Q: The target is a DUF3139 domain-containing protein from Eubacteriales, possibly just one domain of it: MKGDAVKKYWKRIMVGVTFLVIAWTALKPEYRVVFQLRSSGRDYTETMVCVVVKHVWLKKQLDKTADEVVREHRRINYDTPTNEITLIFYRSMKDFDNGIGWKQYTYRADGNEVELIAEDSWP

The starting binder is a nanobody: QVQLVESGGRLVQTGGSLRLSCAASGDTSSIVIMGWFRQAPGKEREFVAAIFVRGGRAYYADSVAGRFTISRDNAKNTVALQMNSLKPEDTAIYYCAAFVRTESGGLSPYWGQGTQVTVSS

Modelled complex:
Amino acid sequence: MKGDAVKKYWKRIMVGVTFLVIAWTALKPEYRVVFQLRSSGRDYTETMVCVVVKHVWLKKQLDKTADEVVREHRRINYDTPTNEITLIFYRSMKDFDNGIGWKQYTYRADGNEVELIAEDSWP
Amino acid sequence: QVQLVESGGRLVQTGGSLRLSCAASGDTSSIVIMGWFRQAPGKEREFVAAIFVRGGRAYYADSVAGRFTISRDNAKNTVALQMNSLKPEDTAIYYCAAFVRTESGGLSPYWGQGTQVTVSS
């Protein structure tokens, strides 16, 4: 007769899972594209994307965020491809308004492949 | 409301130089970015250069990098575009733009009427 014990154990698991989901969503890295510009030359198109982040403190988090921004940008803009994407990250909207960048990532986006080719820290 | 007035467009020879100016008036306190875009006949409007009004950080299209310089004049509401080593491909109507903070938190563009730049062979 383990029916009551199983239900109690299952309820504890569900409470724990619910808490972990809530914590994960509250602390999940977030980003917002706040400005972008596209420029086309003779055989080369470039896009600059300005991004404000939240809950991003470590370089590894920012690297993952940058890859996600590029993937989403290419998904949304699949019919207007670009050869180069420059991401400029800002820690807040106030920093963006004041032109105080945090990190810049440059990706080459040839065909179906995307490659990070440069990173720069801003002073 | 923001109004933008461009000036300085004219005919120049290849290799020449030209300086465009843009004056902003109206409610200019919410301007975050000012810049220049251009449109050649039969082509879409394209980005040329932009500058953050605070801090002065500037950005350029690859096609003009090293040849064009965007700057703020001493007056906070004026930006200029110095164009050097001009090529026939630079022929276009040049538009000043201001990107203004809205109440929703986004940026909305304001455009000038444009000034014609023609680069002859």
């Amino acid at each position: 007769m383990k029916g009551d014990a199983v239900k109690k154990y299952w309820k504890r698991i569900m409470v724990g899972v619910t808490f972990l989901v809530i914590a994960w969503t509250a602390l999940k890295p977030e980003y917002r594209v706040v400005f972008q510009l596209r420029s086309s030359g003779r055989d080369y198109t470039e896009t600059m994307v300005c991004v404000v982040v939240k809950h991003v403190w470590l370089k590894k988090q920012l690297d993952k965020t940058a890859d996600e921004v590029v993937r989403e940008h290419r998904r949304i803009n699949y019919d207007t491809p670009t050869n180069e994407i420059t991401l400029i990250f800002y820690r807040s909207m106030k920093d963006f308004d004041n032109g105080i960048g945090w990190k810049q990532y440059t990706y080459r986006a040839d065909g179906n492949e995307v490659e990070l080719i440069a990173e720069d820290s801003w002073p | 409301q923001v109004q933008l007035v461009e000036s300085g467009g004219r005919l120049v020879q290849t290799g020449g130089s030209l300086r465009l100016s843009c004056a902003a008036s109206g409610d200019t306190s919410s301007i975050v970015i000012m810049g220049w875009f251009r449109q050649a006949p039969g082509k879409e409007r394209e980005f040329v250069a932009a500058i953050f009004v605070r801090g002065g950080r500037a950005y350029y299209a690859d096609s003009v990098a090293g040849r064009f310089t965007i700057s703020r004049d001493n007056a906070k509401n004026t930006v200029a575009l110095q164009m050097n080593s001009l090529k026939p491909e630079d022929t276009a109507i040049y538009y000043c733009a201001a990107f203004v903070r809205t109440e929703s938190g986004g940026l909305s563009p304001y455009w000038g009427q444009g000034t014609q730049v023609t680069v002859s062979s």

How does it sit?

A: It lies across the target's strands and a neighboring helix. CDR1 and CDR3 cover target Phe35, Phe96 and Asp97, CDR2 stretches from target Asn98 to Trp122, and the framework rests on target Leu37, Ser39 and Glu46. Numbering is sequential along each chain, not by an antibody scheme. All structures and outcomes here are computed, not measured.

Q: With that design as the reference, the opening round changes the binder by Gly106Thr. What happens?

A: This CDR3 glycine only grazes target Arg32. The variant comes out about level in the prediction. Threonine finds no lasting contact, so the reference stays.

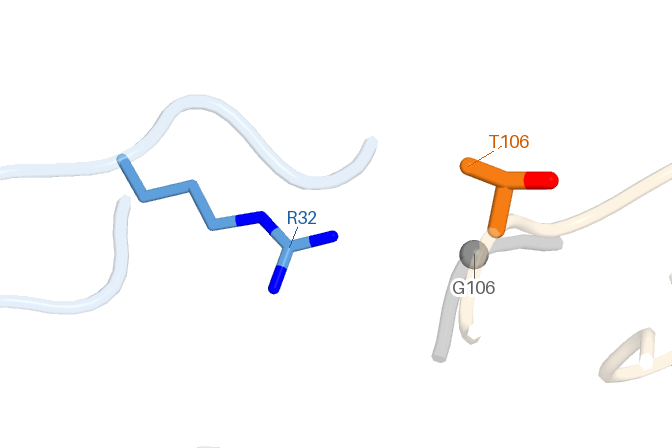
Gly106Thr near target Arg32, with the old side chain gray, the new one orange and target residues blue. Only one of the repeated predictions is pictured each time, with dashes for its possible hydrogen bonds; the text follows the consensus of the predictions, so the two can differ.

Q: What about Arg54Phe + Gly55Ser + Arg57Ser + Phe99Trp?

A: In CDR2, Arg54 hydrogen-bonds to target Asn98, Gly55 brushes it, and Arg57 rests on target Trp122. In CDR3, Phe99 lies against target Phe35. The set scores far below the reference, with no reliable binding arrangement. Losing the hydrogen bond or crowding the aromatic pair could contribute, but neither is isolated.

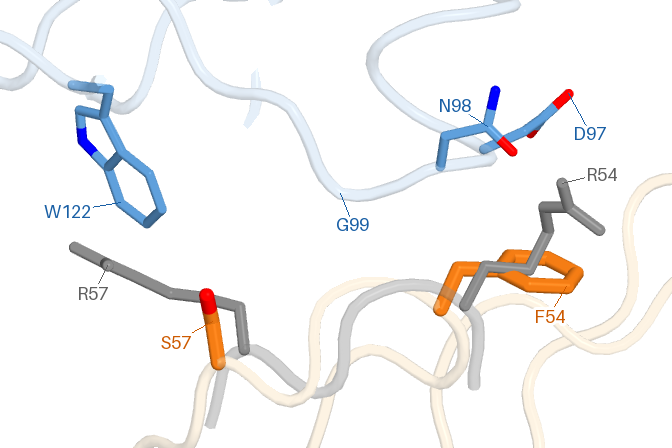
Arg54Phe and Arg57Ser with target Asn98 and Trp122.

Q: And Arg54Tyr + Phe99Ile + Gly106Leu + Leu107Arg?

A: Besides the contacts described for Arg54, Phe99 and Gly106, this involves CDR3's Leu107, which nestles against target Phe35 and Phe96. The combination is expected to reduce affinity sharply, and its placement is uncertain. A charge beside two phenylalanines may be costly, though any of the substitutions could matter.

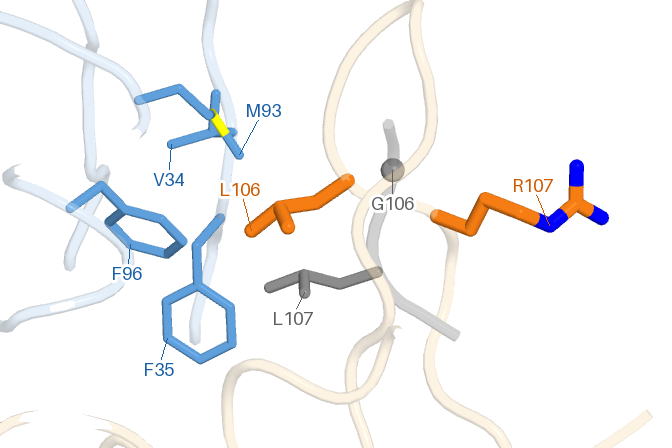
Gly106Leu and Leu107Arg with target Val34, Phe35 and Phe96.

Q: How does Arg54Tyr + Arg57Gly + Gly105Ile + Gly106Pro fare?

A: The arginines touch target Asn98 and Trp122. Both CDR3 glycines skim target Arg32, and Gly105 also skims target Met93. This variant comes out far behind in the prediction and cannot be docked convincingly. It removes two contacting side chains and probably stiffens CDR3, so the cause is unresolved.

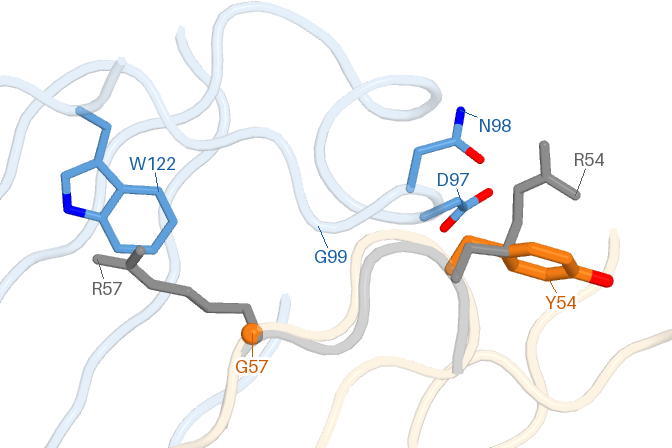
Arg54Tyr and Arg57Gly near target Asn98 and Trp122, with the variant laid onto the earlier design's pose.

Q: What does Phe99Ile do alone?

A: Binder Phe99 has one partner, target Phe35. The variant scores far below the reference, without a trustworthy pose. Isoleucine is also hydrophobic, so the ring's size and flat shape probably matter, whether for touching the target or supporting CDR3.

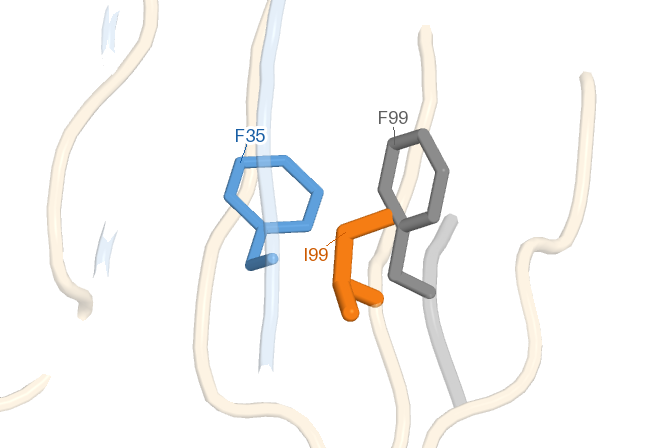
Phe99Ile beside target Phe35.

Q: And Arg101Asn?

A: Arg101, in CDR3, leans on target Met93 and forms a salt bridge with target Asp97. The substitution is expected to reduce affinity greatly. No dependable complex emerges, plausibly because short, neutral asparagine cannot reproduce that charge pair.

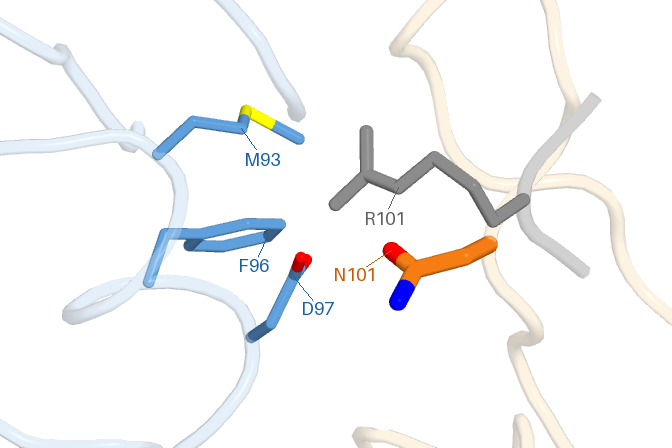
Arg101Asn with target Met93, Phe96 and Asp97.

Q: What follows from Phe52Leu + Arg54Lys + Gly55Ser + Tyr59Ile?

A: All lie in CDR2. Phe52 contacts target Phe96 and Gly99, Arg54 and Gly55 face target Asn98, and Tyr59 covers target Met48, Ile88 and Trp122. The result comes out far behind in the prediction, with its position unsettled. Losing two rings may leave too little packing surface, although the individual effects are unknown.

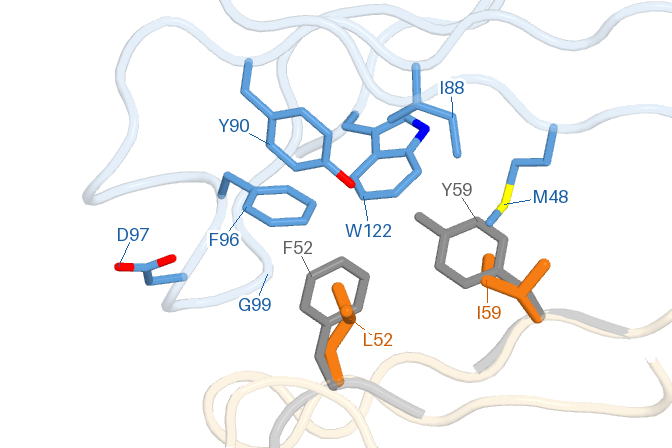
Tyr59Ile and Phe52Leu near target Met48, Ile88, Phe96 and Trp122, with the variant laid onto the earlier design's pose.

Q: How about Arg54Lys + Arg101Lys?

A: These arginines engage target Asn98 and Asp97, respectively. The pair scores far below the reference and yields no credible pose. Both charges are retained, so at least one position seems to depend on arginine's reach or its flat, hydrogen-bonding tip.

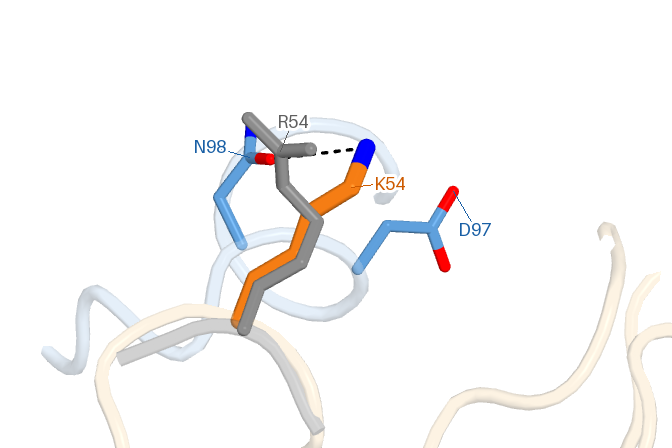
Arg54Lys with target Asp97 and Asn98.

Q: What comes of Arg57Leu + Tyr59Phe?

A: Both original residues touch target Trp122, and Tyr59 also meets target Met48 and Ile88. Affinity is expected to stay about the same, so the reference stands. Leu57 still rests on target Trp122, while Phe59 keeps only target Met48. Neither the charge nor the hydroxyl appears essential.

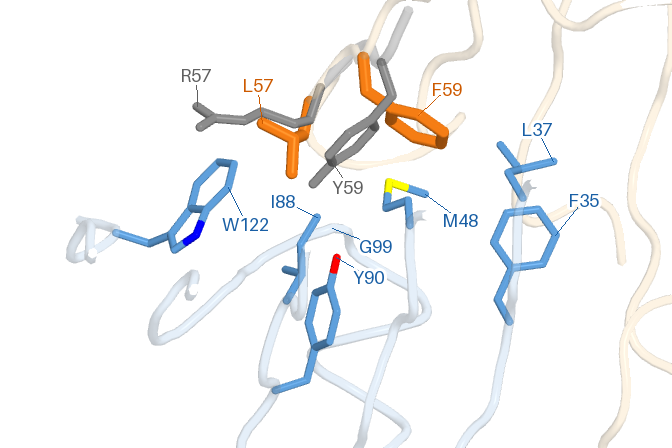
Tyr59Phe and Arg57Leu with target Met48, Ile88 and Trp122.

Q: And Tyr59Phe by itself?

A: The tyrosine again starts against target Met48, Ile88 and Trp122. This variant comes out ahead in the prediction and becomes the reference. Phe59 now contacts target Leu37 and Met48. In the framework, binder Glu46 gains a hydrogen bond to the backbone of target Ser40, and binder Phe47 gains a backbone-to-backbone one with target Arg38. Dropping the hydroxyl may let the binder settle better on this hydrophobic patch, a benefit that Arg57Leu apparently offset.

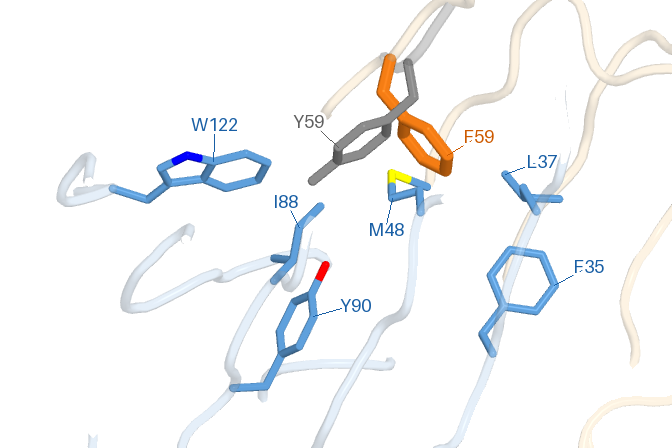
Tyr59Phe with target Leu37, Met48, Ile88 and Trp122.

Q: From there, what about Val32Phe + Gly55Thr + Phe99Trp + Leu107Val?

A: Val32, in CDR1, touches target Asp97, and Gly55 lies near target Asn98. Phe99 and Leu107 share target Phe35, with Leu107 also reaching target Phe96. The set is expected to reduce affinity steeply, and no secure arrangement appears. Resizing these side chains may spoil the fit around the target's rings.

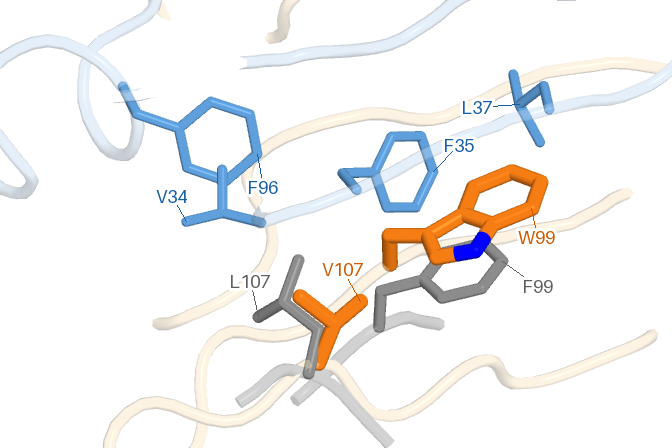
Leu107Val and Phe99Trp with target Phe35 and Phe96.

Q: How does Val32Tyr + Arg54Tyr compare?

A: In this reference, Val32 sits against target Asp97 and Arg54 against target Asn98. The variant scores far below it, with an unreliable pose. Bulky rings may suit this polar end of the helix poorly, but the two effects cannot be separated.

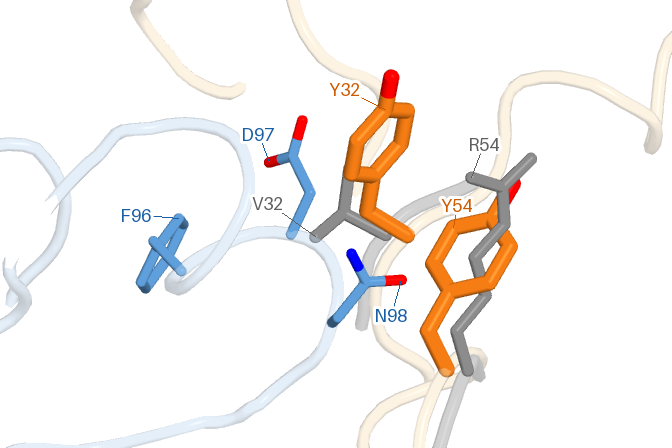
Arg54Tyr and Val32Tyr near target Asp97 and Asn98, with the variant laid onto the earlier design's pose.

Q: What happens with Phe52Tyr + Gly105Glu?

A: Phe52 lies on target Phe96 and Gly99, while Gly105 has only glancing contact with target Arg32 and Met93. The pair is expected to enhance affinity and is carried forward. Tyr52 keeps the ring's contacts, adds packing against target Tyr90, and hydrogen-bonds to both that tyrosine and the backbone of target Phe96. Glu105 forms a salt bridge with target Arg32. Each supplies a matching polar partner, so either or both could explain the gain.

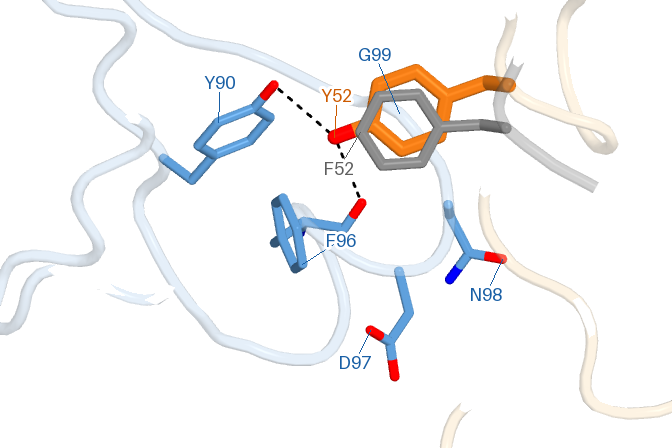
Phe52Tyr with target Tyr90, Phe96 and Gly99.

Q: And Arg101Ile on that background?

A: Arg101 still touches target Met93 and pairs with target Asp97. The variant comes out far behind in the prediction, lacking a convincing placement. A hydrophobic side chain might suit the methionine, but like asparagine it offers the aspartate no countercharge.

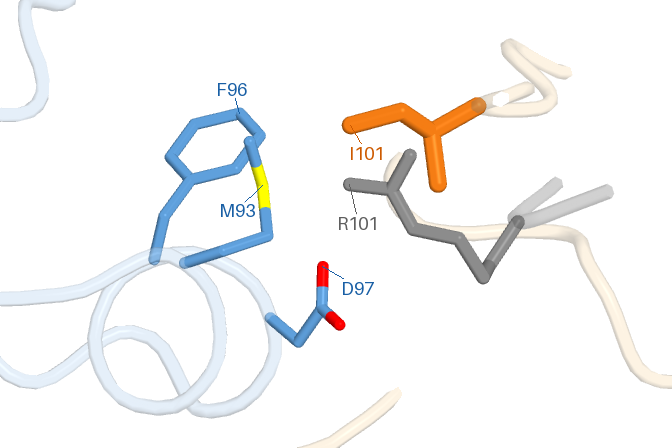
Arg101Ile with target Met93, Phe96 and Asp97.

Q: What about Ala50Trp + Arg54Lys + Arg57Lys + Gly106Thr?

A: Ala50, in CDR2, and Gly106 have no persistent target contacts. Arg54 hydrogen-bonds to target Asn98, and Arg57 touches target Trp122 and Pro123, hydrogen-bonding to the proline's backbone. The combination scores above the reference and replaces it.

Trp50 reaches target Phe35, Leu37 and Cys50, plausibly filling unused hydrophobic space, though its contribution is not isolated. Lys54 preserves the hydrogen bond, Lys57 retains only target Trp122, and Thr106 now meets target Val34. Binder Glu46 adds contact with target Ser39, as binder Phe47 does with target Arg38 and Met48. Since Lys54 is tolerated here, Arg101Lys is the likelier cause of the earlier lysine pair's decline.

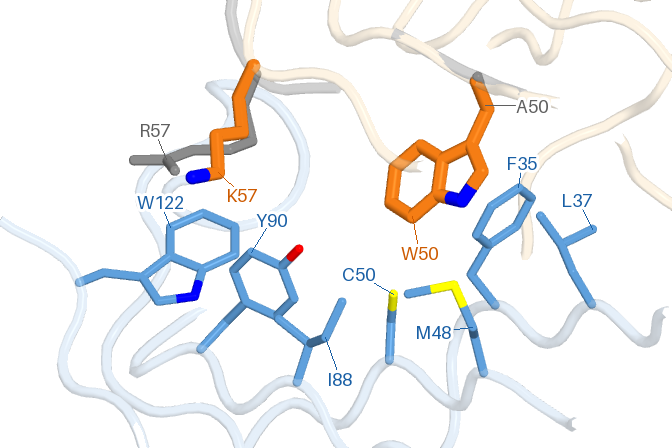
Ala50Trp and Arg57Lys with target Phe35, Leu37, Cys50 and Trp122.

Q: How does Phe59Leu + Phe99Ile + Arg101Tyr + Leu107Lys fare?

A: Phe59 now covers target Met48, Ile88 and Trp122. Phe99 and Leu107 contact target Phe35, Leu107 also meets target Phe96, and Arg101 engages target Met93 and Asp97. The set is expected to reduce affinity severely, and no well-defined complex results. That fits the earlier losses from changing binder position 99 or 101 alone.

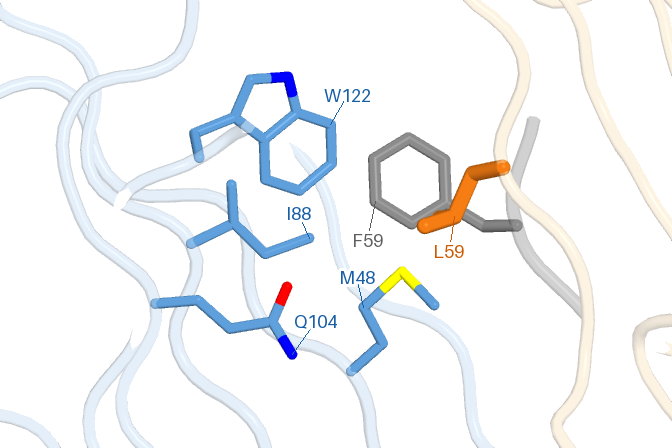
Phe59Leu with target Met48, Ile88 and Trp122.

Q: Which design is best overall?

A: The one carrying Ala50Trp + Phe52Tyr + Arg54Lys + Arg57Lys + Tyr59Phe + Gly105Glu + Gly106Thr. It comes out far ahead of the start in the prediction, with a confidently modelled interface that also includes a salt bridge between binder Glu89 and target Arg42.

Its sequence is: QVQLVESGGRLVQTGGSLRLSCAASGDTSSIVIMGWFRQAPGKEREFVAWIYVKGGKAFYADSVAGRFTISRDNAKNTVALQMNSLKPEDTAIYYCAAFVRTESETLSPYWGQGTQVTVSS

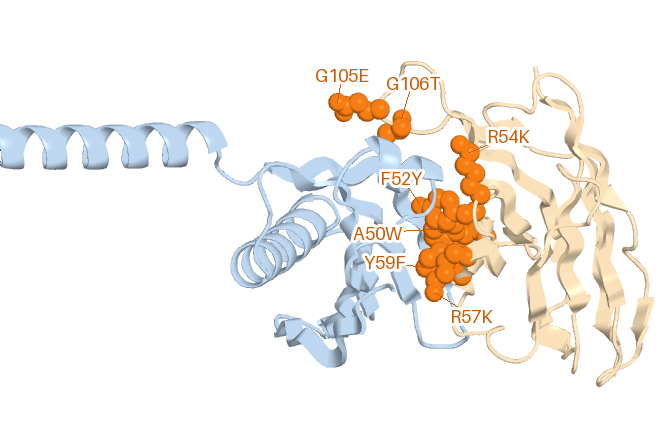
The final complex, with the target pale blue, the binder pale orange and side chains that differ from the start as orange spheres.

Q: What does this target want from a binder?

A: The predictions favor a hydrophobic center with well-matched polar edges. The clearest requirements are binder Phe99 against target Phe35 and binder Arg101 against target Asp97. Binder Ile33 and Leu107 cover target Phe35 and Phe96, Trp50 extends that patch, and phenylalanine at 59 is preferred over tyrosine beside target Met48. Framework Phe37, Glu46 and Phe47 hold the target's Leu37 to Ser40 stretch.

At the edges, the predictions favor binder Tyr52 toward target Tyr90, an acid at 105 toward target Arg32, and a long, positive hydrogen-bond donor at 54 toward target Asn98, although these were only tested in combinations. Binder positions 57 and 106 look more tolerant.

The predictions argue most directly against replacing binder Phe99 or Arg101. With less certainty, since other substitutions came along, they also discourage rings at binder positions 32 and 54, losing the rings at 52 and 59, and a charged or smaller side chain at 107.